# A nanobody against a cyanobacterial thioredoxin family protein

The target is a thioredoxin family protein from Cyanophyceae.

Target sequence: MTGRSQRRRTFLMASGGLASFLVGMGSLQQSRAAEMGKRMPEFAGIDTWLNSEPLTMKGLRGQVVGVQFWTFGCINCQRTLPHITSLYDTYADQGFVLVGVHTPEFPHERDLGNIEKAMQKWQIRYPVAVDNQFRTWRAYNNRYWPHLFLADRSGILRFDHIGEGRYGDIQRAVELLLQLNSAPQG

Starting nanobody, numbered sequentially: EVQLVESGGGLVQPGGSLRLSCTTSTSIFGDFNNGWYRQAPGKQRELVASILVSGLTFYADSMKGRFTISRDNARNTVFLEMNNLTTEDTAVYYCNALLQTDEYDVYEYWGQGTQVTVSS

In silico complex, binder last:
């Protein structure tokens, strides 16, 4: 019934081993993980952006922001992509920004050509931040692929979901967050 | 219990072709990625080709144009077509499967390997 070898949460990049060395000074400021009710961390250490110019969470204030950690070889990511791309396509013109943070599990997932091939396959039109050095992954203290974070228009984390599923809840969360701050100015 | 069984290896002359097969020995259903890896004497195991659950394929640079990965999901079999072989392709070839069944955890399974020897 259960004799499964569980080998592959090896992408538990608790190999914050980089964090062990350099972090003594810097990462205390970066090691505040994405926490519900707190400001979502910035996109740390991203040299390459696809489908957009470089973005910052600070620059996205006023927008509802989704941040989705993924890698193209992840099976749960592959199952999730049709739903996440549809979510973006539906709400992008209403003030919803989605950023895919591509953090590799395997060496061939670091290759920009391979990432672009996957983006074409799934018709990904939203910005993608290439996180080959795991800097944004560690800034979020992320442990899983896929992992979706939703911030309100003030950049405050209001919803997150690990794995596939719950697409109705995700859609409702995006809709509610888009409605916030739409009240008349008084 | 999940077992992967490779077949199709053997001795071939330079310029020759082989087709490797990898069959799951029990019912392994659900979405999975497959890969072929190889390990030559004195070298590290390296990716040769992979095929994602979506059908998207990737190849190591040295194999592009000579090797083709494919999969028959109905037979739980993945293939590696190897053409224009050289002595540098001599290695033990392993297949693997990355499986996602019912959780966000990923399980990795490996075959025992099949020897490919390219020699005149």
């Amino acid at each position: 019934m259960t004799g499964r070898s569980q080998r592959r949460r090896t992408f538990l990049m608790a190999s914050g081993g980089l964090a062990s060395f350099l972090v003594g000074m810097g990462s205390l400021q970066q090691s505040r993980a994405a926490e519900m009710g707190k400001r979502m961390p910035e996109f740390a250490g991203i040299d390459t952006w696809l489908n957009s110019e470089p973005l910052t969470m600070k620059g996205l204030r006023g927008q509802v922001v989704g941040v989705q950690f993924w890698t193209f070889g992840c099976i749960n990511c592959q199952r999730t992509l049709p739903h996440i791309t549809s979510l973006y396509d539906t709400y992008a013109d209403q003030g919803f920004v989605l950023v895919g943070v591509h953090t590799p599990e395997f060496p061939h997932e670091r290759d920009l050509g391979n990432i672009e091939k996957a983006m074409q396959k799934w018709q990904i039109r939203y910005p993608v931040a290439v996180d080959n050095q795991f800097r944004t992954w560690r800034a979020y203290n992320n442990r899983y692929w896929p992992h979706l974070f939703l911030a309100d228009r003030s950049g405050i984390l209001r919803f997150d979901h690990i794995g596939e599923g719950r697409y109705g809840d995700i859609q409702r969360a995006v809709e509610l967050l888009l409605q916030l701050n739409s009240a008349p100015q008084g | 219990e999940v077992q992967l069984v490779e077949s199709g290896g053997g001795l071939v002359q330079p310029g020759g072709s082989l087709r490797l097969s990898c069959t799951t020995s029990t019912s392994i259903f659900g979405d999975f990625n497959n890969g072929w890896y190889r390990q030559a004497p004195g070298k590290q195991r390296e990716l040769v080709a992979s095929i994602l659950v979506s059908g998207l394929t990737f190849y190591a640079d040295s194999m592009k144009g000579r090797f083709t990965i494919s999969r028959d999901n109905a037979r739980n079999t993945v293939f590696l077509e190897m053409n224009n072989l050289t002595t540098e392709d001599t290695a033990v070839y392993y297949c693997n499967a990355l499986l996602q069944t019912d959780e966000y955890d990923v399980y990795e399974y490996w075959g025992q390997g099949t020897q490919v020897t390219v020699s005149s």

All structures and binding effects here are computational predictions, not experimental measurements.

## 1. V53Q

When V53Q is introduced into the starting design, predicted binding is greatly weakened. The binder's V53, in CDR2, hydrogen-bonds through its backbone to target Q78. Glutamine could keep that bond, so its longer, polar side chain may be the difficulty, but the candidate cannot be placed reliably.

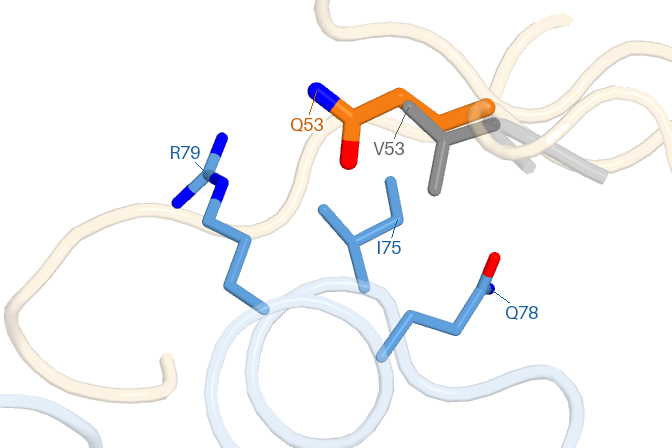
V53Q overlaid on the earlier pose near I75, Q78 and R79, with the old side chain gray, the new one orange and target residues blue. Each close-up shows one of several predicted models, with close polar atoms joined by dashes; the description keeps to bonds found in a majority of the models.

## 2. F58W

The computed verdict on F58W is strongly detrimental. In CDR2, F58 rests against target F72, N114 and K117. No dependable binding mode emerges with tryptophan, whose larger ring may not fit there.

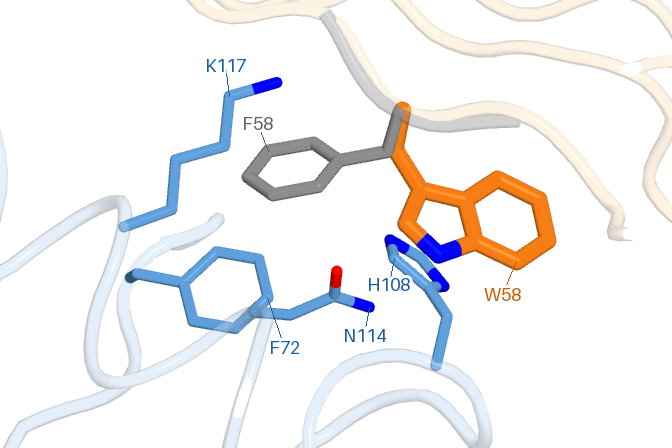
F58W overlaid on the earlier pose near target F72, N114 and K117.

## 3. Y104F

The Y104F change seems to help predicted binding. This CDR3 ring keeps its contacts with target Y144 and I162 and now reaches G163, while binder Q100 gains hydrogen bonds to the backbone of target I75 and N76. Removing the hydroxyl may let this version of the loop settle closer. The candidate becomes the incumbent.

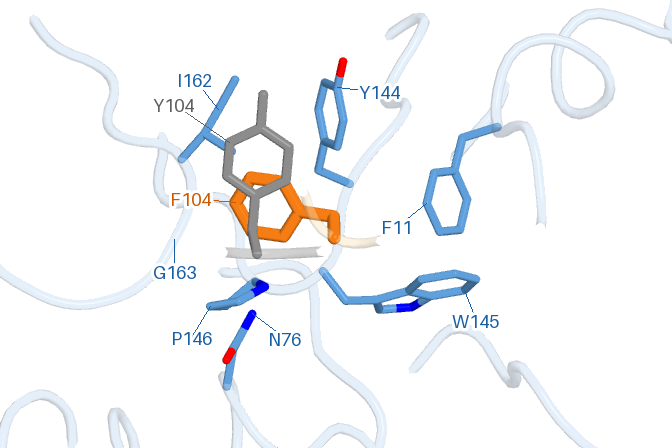
Y104F beside target Y144, I162 and G163.

## 4. N33H/F58A/F104T

Introducing N33H/F58A/F104T sharply weakens modelled binding. In CDR1, N33 lies against target I75 and hydrogen-bonds to Q78 and the G73 backbone. The candidate alters this polar contact and removes the interface rings at binder positions 58 and 104. Its placement is uncertain, and the blame cannot be divided.

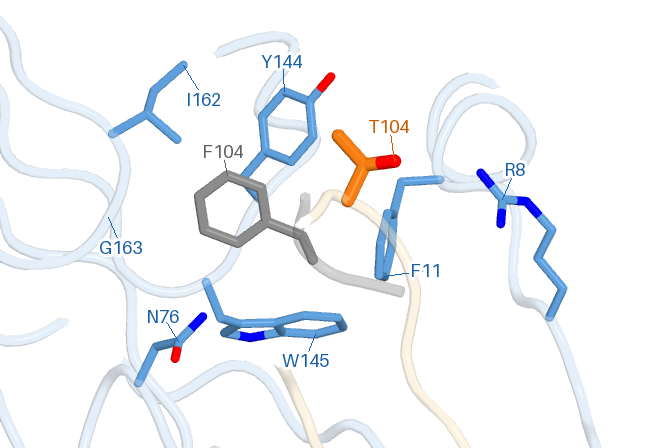
F104T overlaid on the earlier pose near target Y144, I162 and G163.

## 5. V53H

V53H is predicted to be highly detrimental. In the incumbent, V53 nestles against I75 and Q78 on a target helix. Histidine, like glutamine, yields no trustworthy complex, suggesting that this spot prefers a compact, nonpolar side chain.

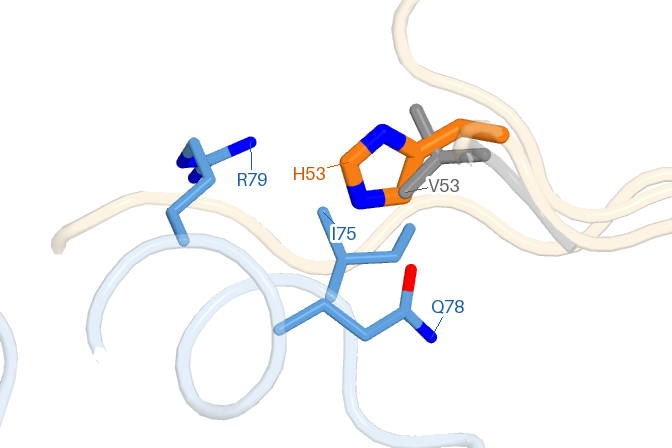
V53H beside target I75, Q78 and R79.

## 6. D31P

The D31P change seems to do nothing for predicted binding. Either residue at this CDR1 position only grazes target I75 and R79. Binder D102 gains a salt bridge to R79 while V53 loses side-chain contact with target Q78, shifts that may offset each other. The incumbent stays.

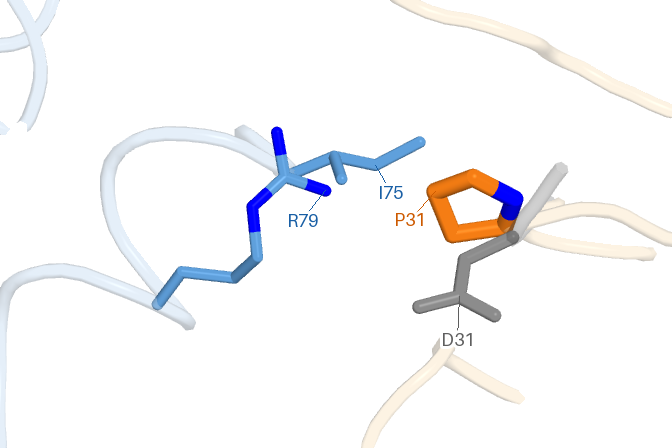
D31P beside target I75 and R79.

## 7. N33W/F104W/V106L

With N33W/F104W/V106L introduced, predicted binding falls steeply. All three side chains grow. Binder V106 was only skimming target E105, but N33 and F104 were closely engaged, so tryptophan could crowd either site. Without a credible complex, no single cause can be identified.

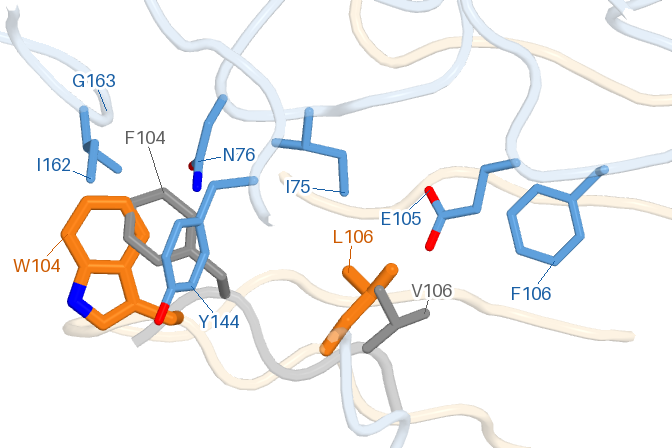
F104W and V106L overlaid on the earlier pose near target E105, Y144 and I162.

## 8. L52G

For L52G, the computed effect is severely detrimental. The CDR2 leucine fits against target F72, G73 and Q78. Glycine removes that nonpolar surface and loosens the backbone, either of which could explain why no definite binding mode remains.

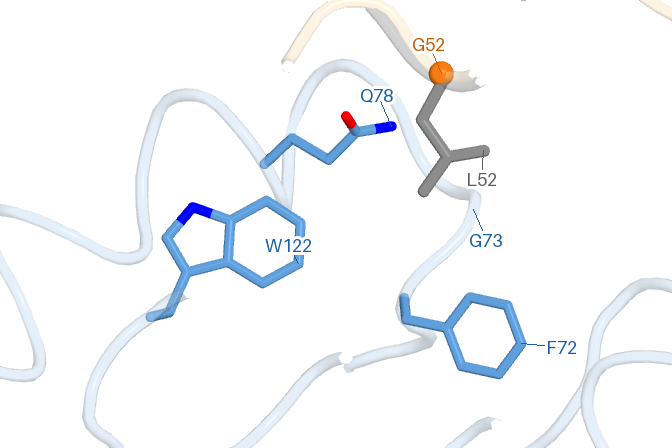
L52G overlaid on the earlier pose near target F72, G73 and Q78.

## 9. S54T/L56V/L99F

The S54T/L56V/L99F combination seems to hurt predicted binding badly. In CDR2, S54 hydrogen-bonds to target Q78 and touches W122, while L56 lies along target K117, A118 and K121. In CDR3, L99 hardly reaches target I75. Branching next to the backbone at 54 and 56 could disturb CDR2, but the structure is uncertain and the mutations are not separated.

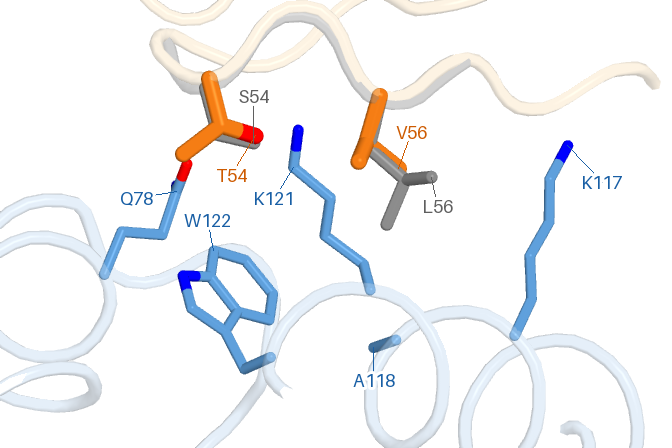
S54T and L56V overlaid on the earlier pose near target Q78, K117, K121 and W122.

## 10. L56I/L98M/E108S

When L56I/L98M/E108S enters the incumbent, modelled binding is weakened. In CDR3, L98 leans on target F106, which binder E108 only brushes. This candidate also lacks a reliable placement. Both replacements of binder L56 are beta-branched, hinting that leucine's shape matters, though neither is tested alone.

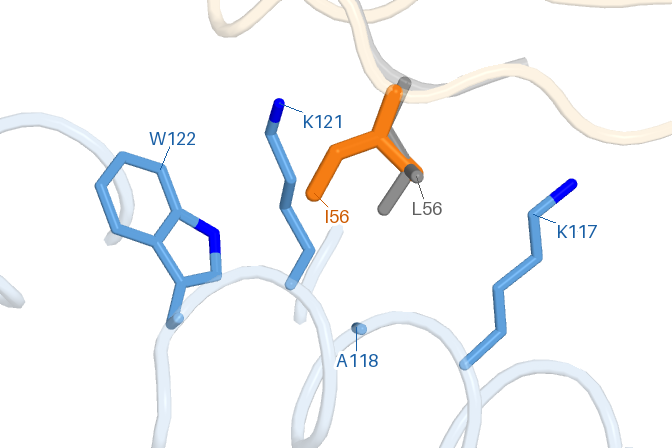
L56I beside target K117, A118 and K121.

## 11. F58R

The predicted verdict on F58R is strongly unfavorable. Arginine replaces the ring against target F72 with a positive charge that could lie near target K117, and no clear complex results. Together with the tryptophan result, this suggests that both size and nonpolar character matter here.

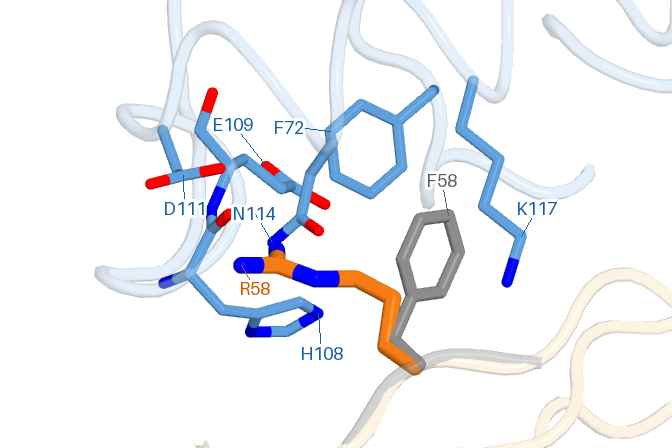
F58R overlaid on the earlier pose near target F72, N114 and K117.

## 12. E103P

The E103P change seems to help predicted binding greatly. The CDR3 glutamate had no persistent partner, whereas proline sits against target I162 and G163. Binder F104 gains a backbone-to-backbone hydrogen bond with target R9, and binder D105 hydrogen-bonds to target Q6.

Binder Q100 and T101 lose hydrogen bonds to target N76, but an unfavorable approach between binder D102 and target E164 also disappears. Proline plausibly holds the loop in a better-fitting shape. This candidate is the new incumbent.

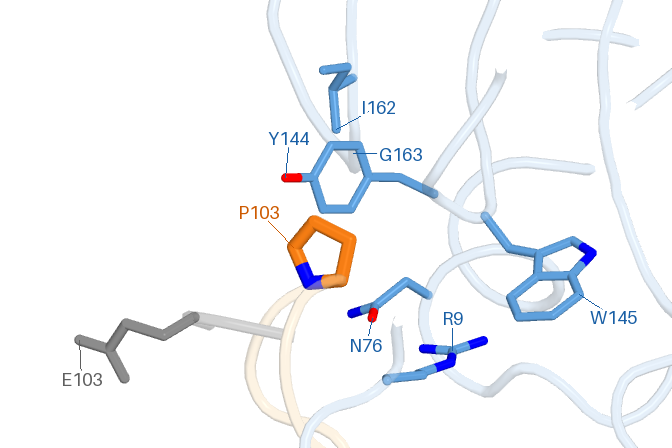
E103P, with the old binder overlaid on the new pose, near target R9, I162 and G163.

## 13. S54A/L98I/F104Y

When S54A/L98I/F104Y is introduced, predicted binding improves. A54 loses the serine's side-chain hydrogen bond to target Q78 but keeps the backbone bond and the contact with W122. I98 still meets target F106, and Y104 retains the contacts with target R9 and Y144. Binder V53 exchanges side-chain contact with Q78 for a backbone hydrogen bond.

These modest differences do not clearly explain the gain, and phenylalanine's earlier advantage may not apply to the reshaped loop. All three mutations are carried forward.

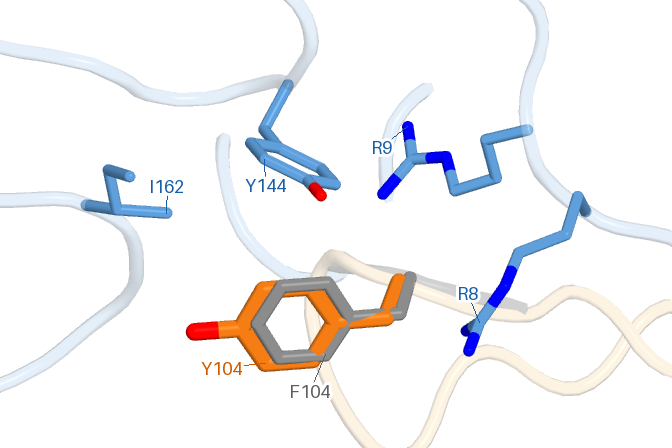
F104Y beside target R8, R9, Y144 and I162.

## 14. F32M

F32M is computed to be inconsequential. Both side chains at this CDR1 position make only glancing contact with target I75, so there is probably little to gain or lose. The incumbent stands.

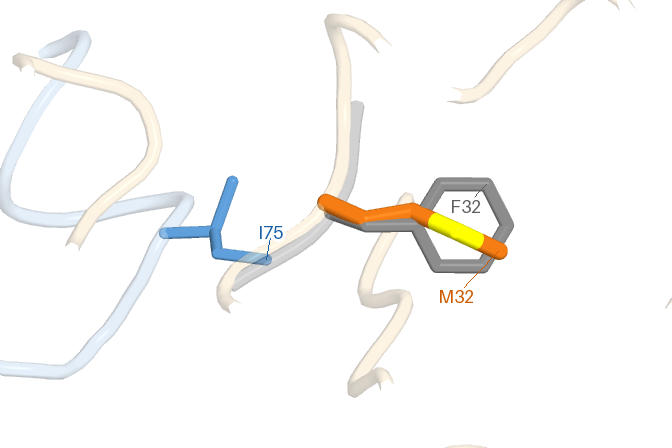
F32M beside target I75.

## 15. D31G

The D31G change seems to make no difference to predicted binding. In the incumbent, D31 forms a salt bridge with target R79, which glycine gives up. The pair evidently contributes little, perhaps because water competes for both charges. The mutation is not kept.

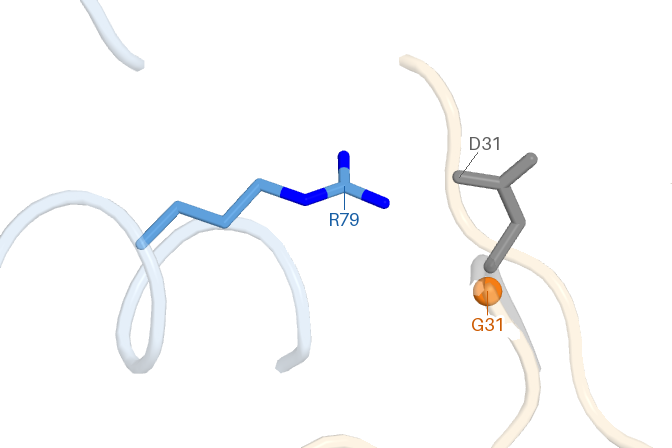
D31G beside target R79.

## 16. F32M/V53I/V106T

Introducing F32M/V53I/V106T leaves modelled binding essentially unchanged. M32 remains peripheral. I53 keeps valine's interactions and adds side-chain contact with target Q78, consistent with a preference for branched, nonpolar residues. T106 preserves a backbone bond to target R7, trading side-chain contact there for hydrogen bonds to target R9 and E105. The new interactions bring no net benefit, and the incumbent remains.

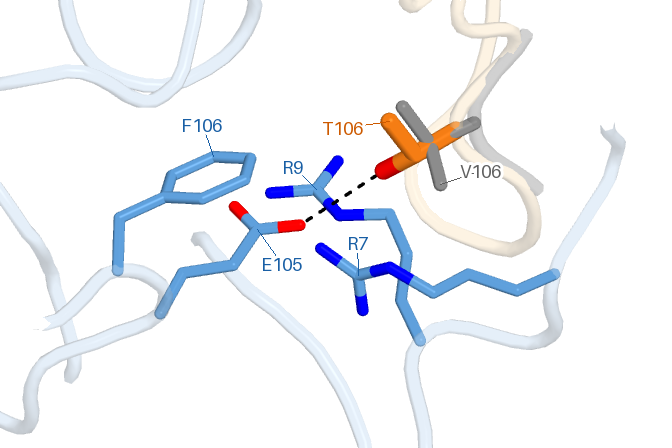
V106T beside target R7, R9 and E105.

## 17. Q100E

The computed verdict on Q100E is detrimental. Q100 rests on target I75 and hydrogen-bonds to its backbone. Glutamate keeps these interactions, touches target C74, bonds to the N76 backbone and forms a salt bridge with R9. However, it also approaches the negatively charged target E105. Repulsion and the cost of shedding water plausibly outweigh the added contacts.

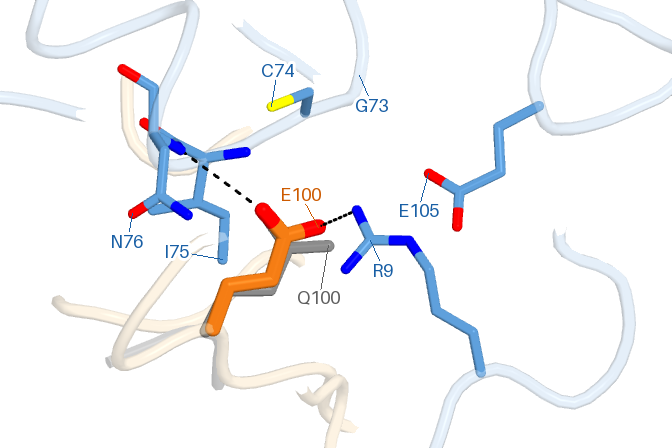
Q100E beside target R9, I75, N76 and E105.

## The resulting design

Candidate 13 is the best overall, with much stronger predicted binding than the start and a confidently modelled interface. It carries S54A/L98I/E103P, with position 104 restored to tyrosine.

Final sequence: EVQLVESGGGLVQPGGSLRLSCTTSTSIFGDFNNGWYRQAPGKQRELVASILVAGLTFYADSMKGRFTISRDNARNTVFLEMNNLTTEDTAVYYCNAILQTDPYDVYEYWGQGTQVTVSS

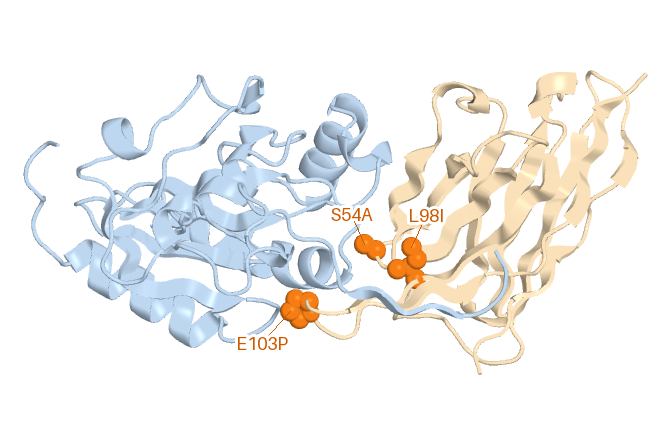
The final complex, with the target pale blue, the binder pale orange and side chains that differ from the start as orange spheres.

## What this target wants from a binder

Around target F72, Q78 and the helix spanning N114 to W122, the predictions favor a closely fitted, largely nonpolar CDR2: leucine at binder position 52, valine or isoleucine at 53, and phenylalanine at 58. They also support a small residue at 54, leucine at 56 and hydrogen-bonding asparagine at 33, though only through combined mutations.

In CDR3, they favor proline at 103 against target I162 and G163, an aromatic ring at 104 against target Y144, an aliphatic residue at 98 against target F106, and neutral glutamine at 100. In the final model, binder Y104, V106, E108 and W110 pair their backbones with the target's N-terminal stretch from G3 to R9, while binder D105 and E108 form salt bridges with target R8 and R7. Binder positions 31 and 32 appear tolerant.

The predictions argue against removing the side chain at binder position 52, longer polar residues at 53, extra bulk or positive charge at 58, and negative charge at 100. They favor fit and loop shape over simply adding hydrogen bonds or salt bridges.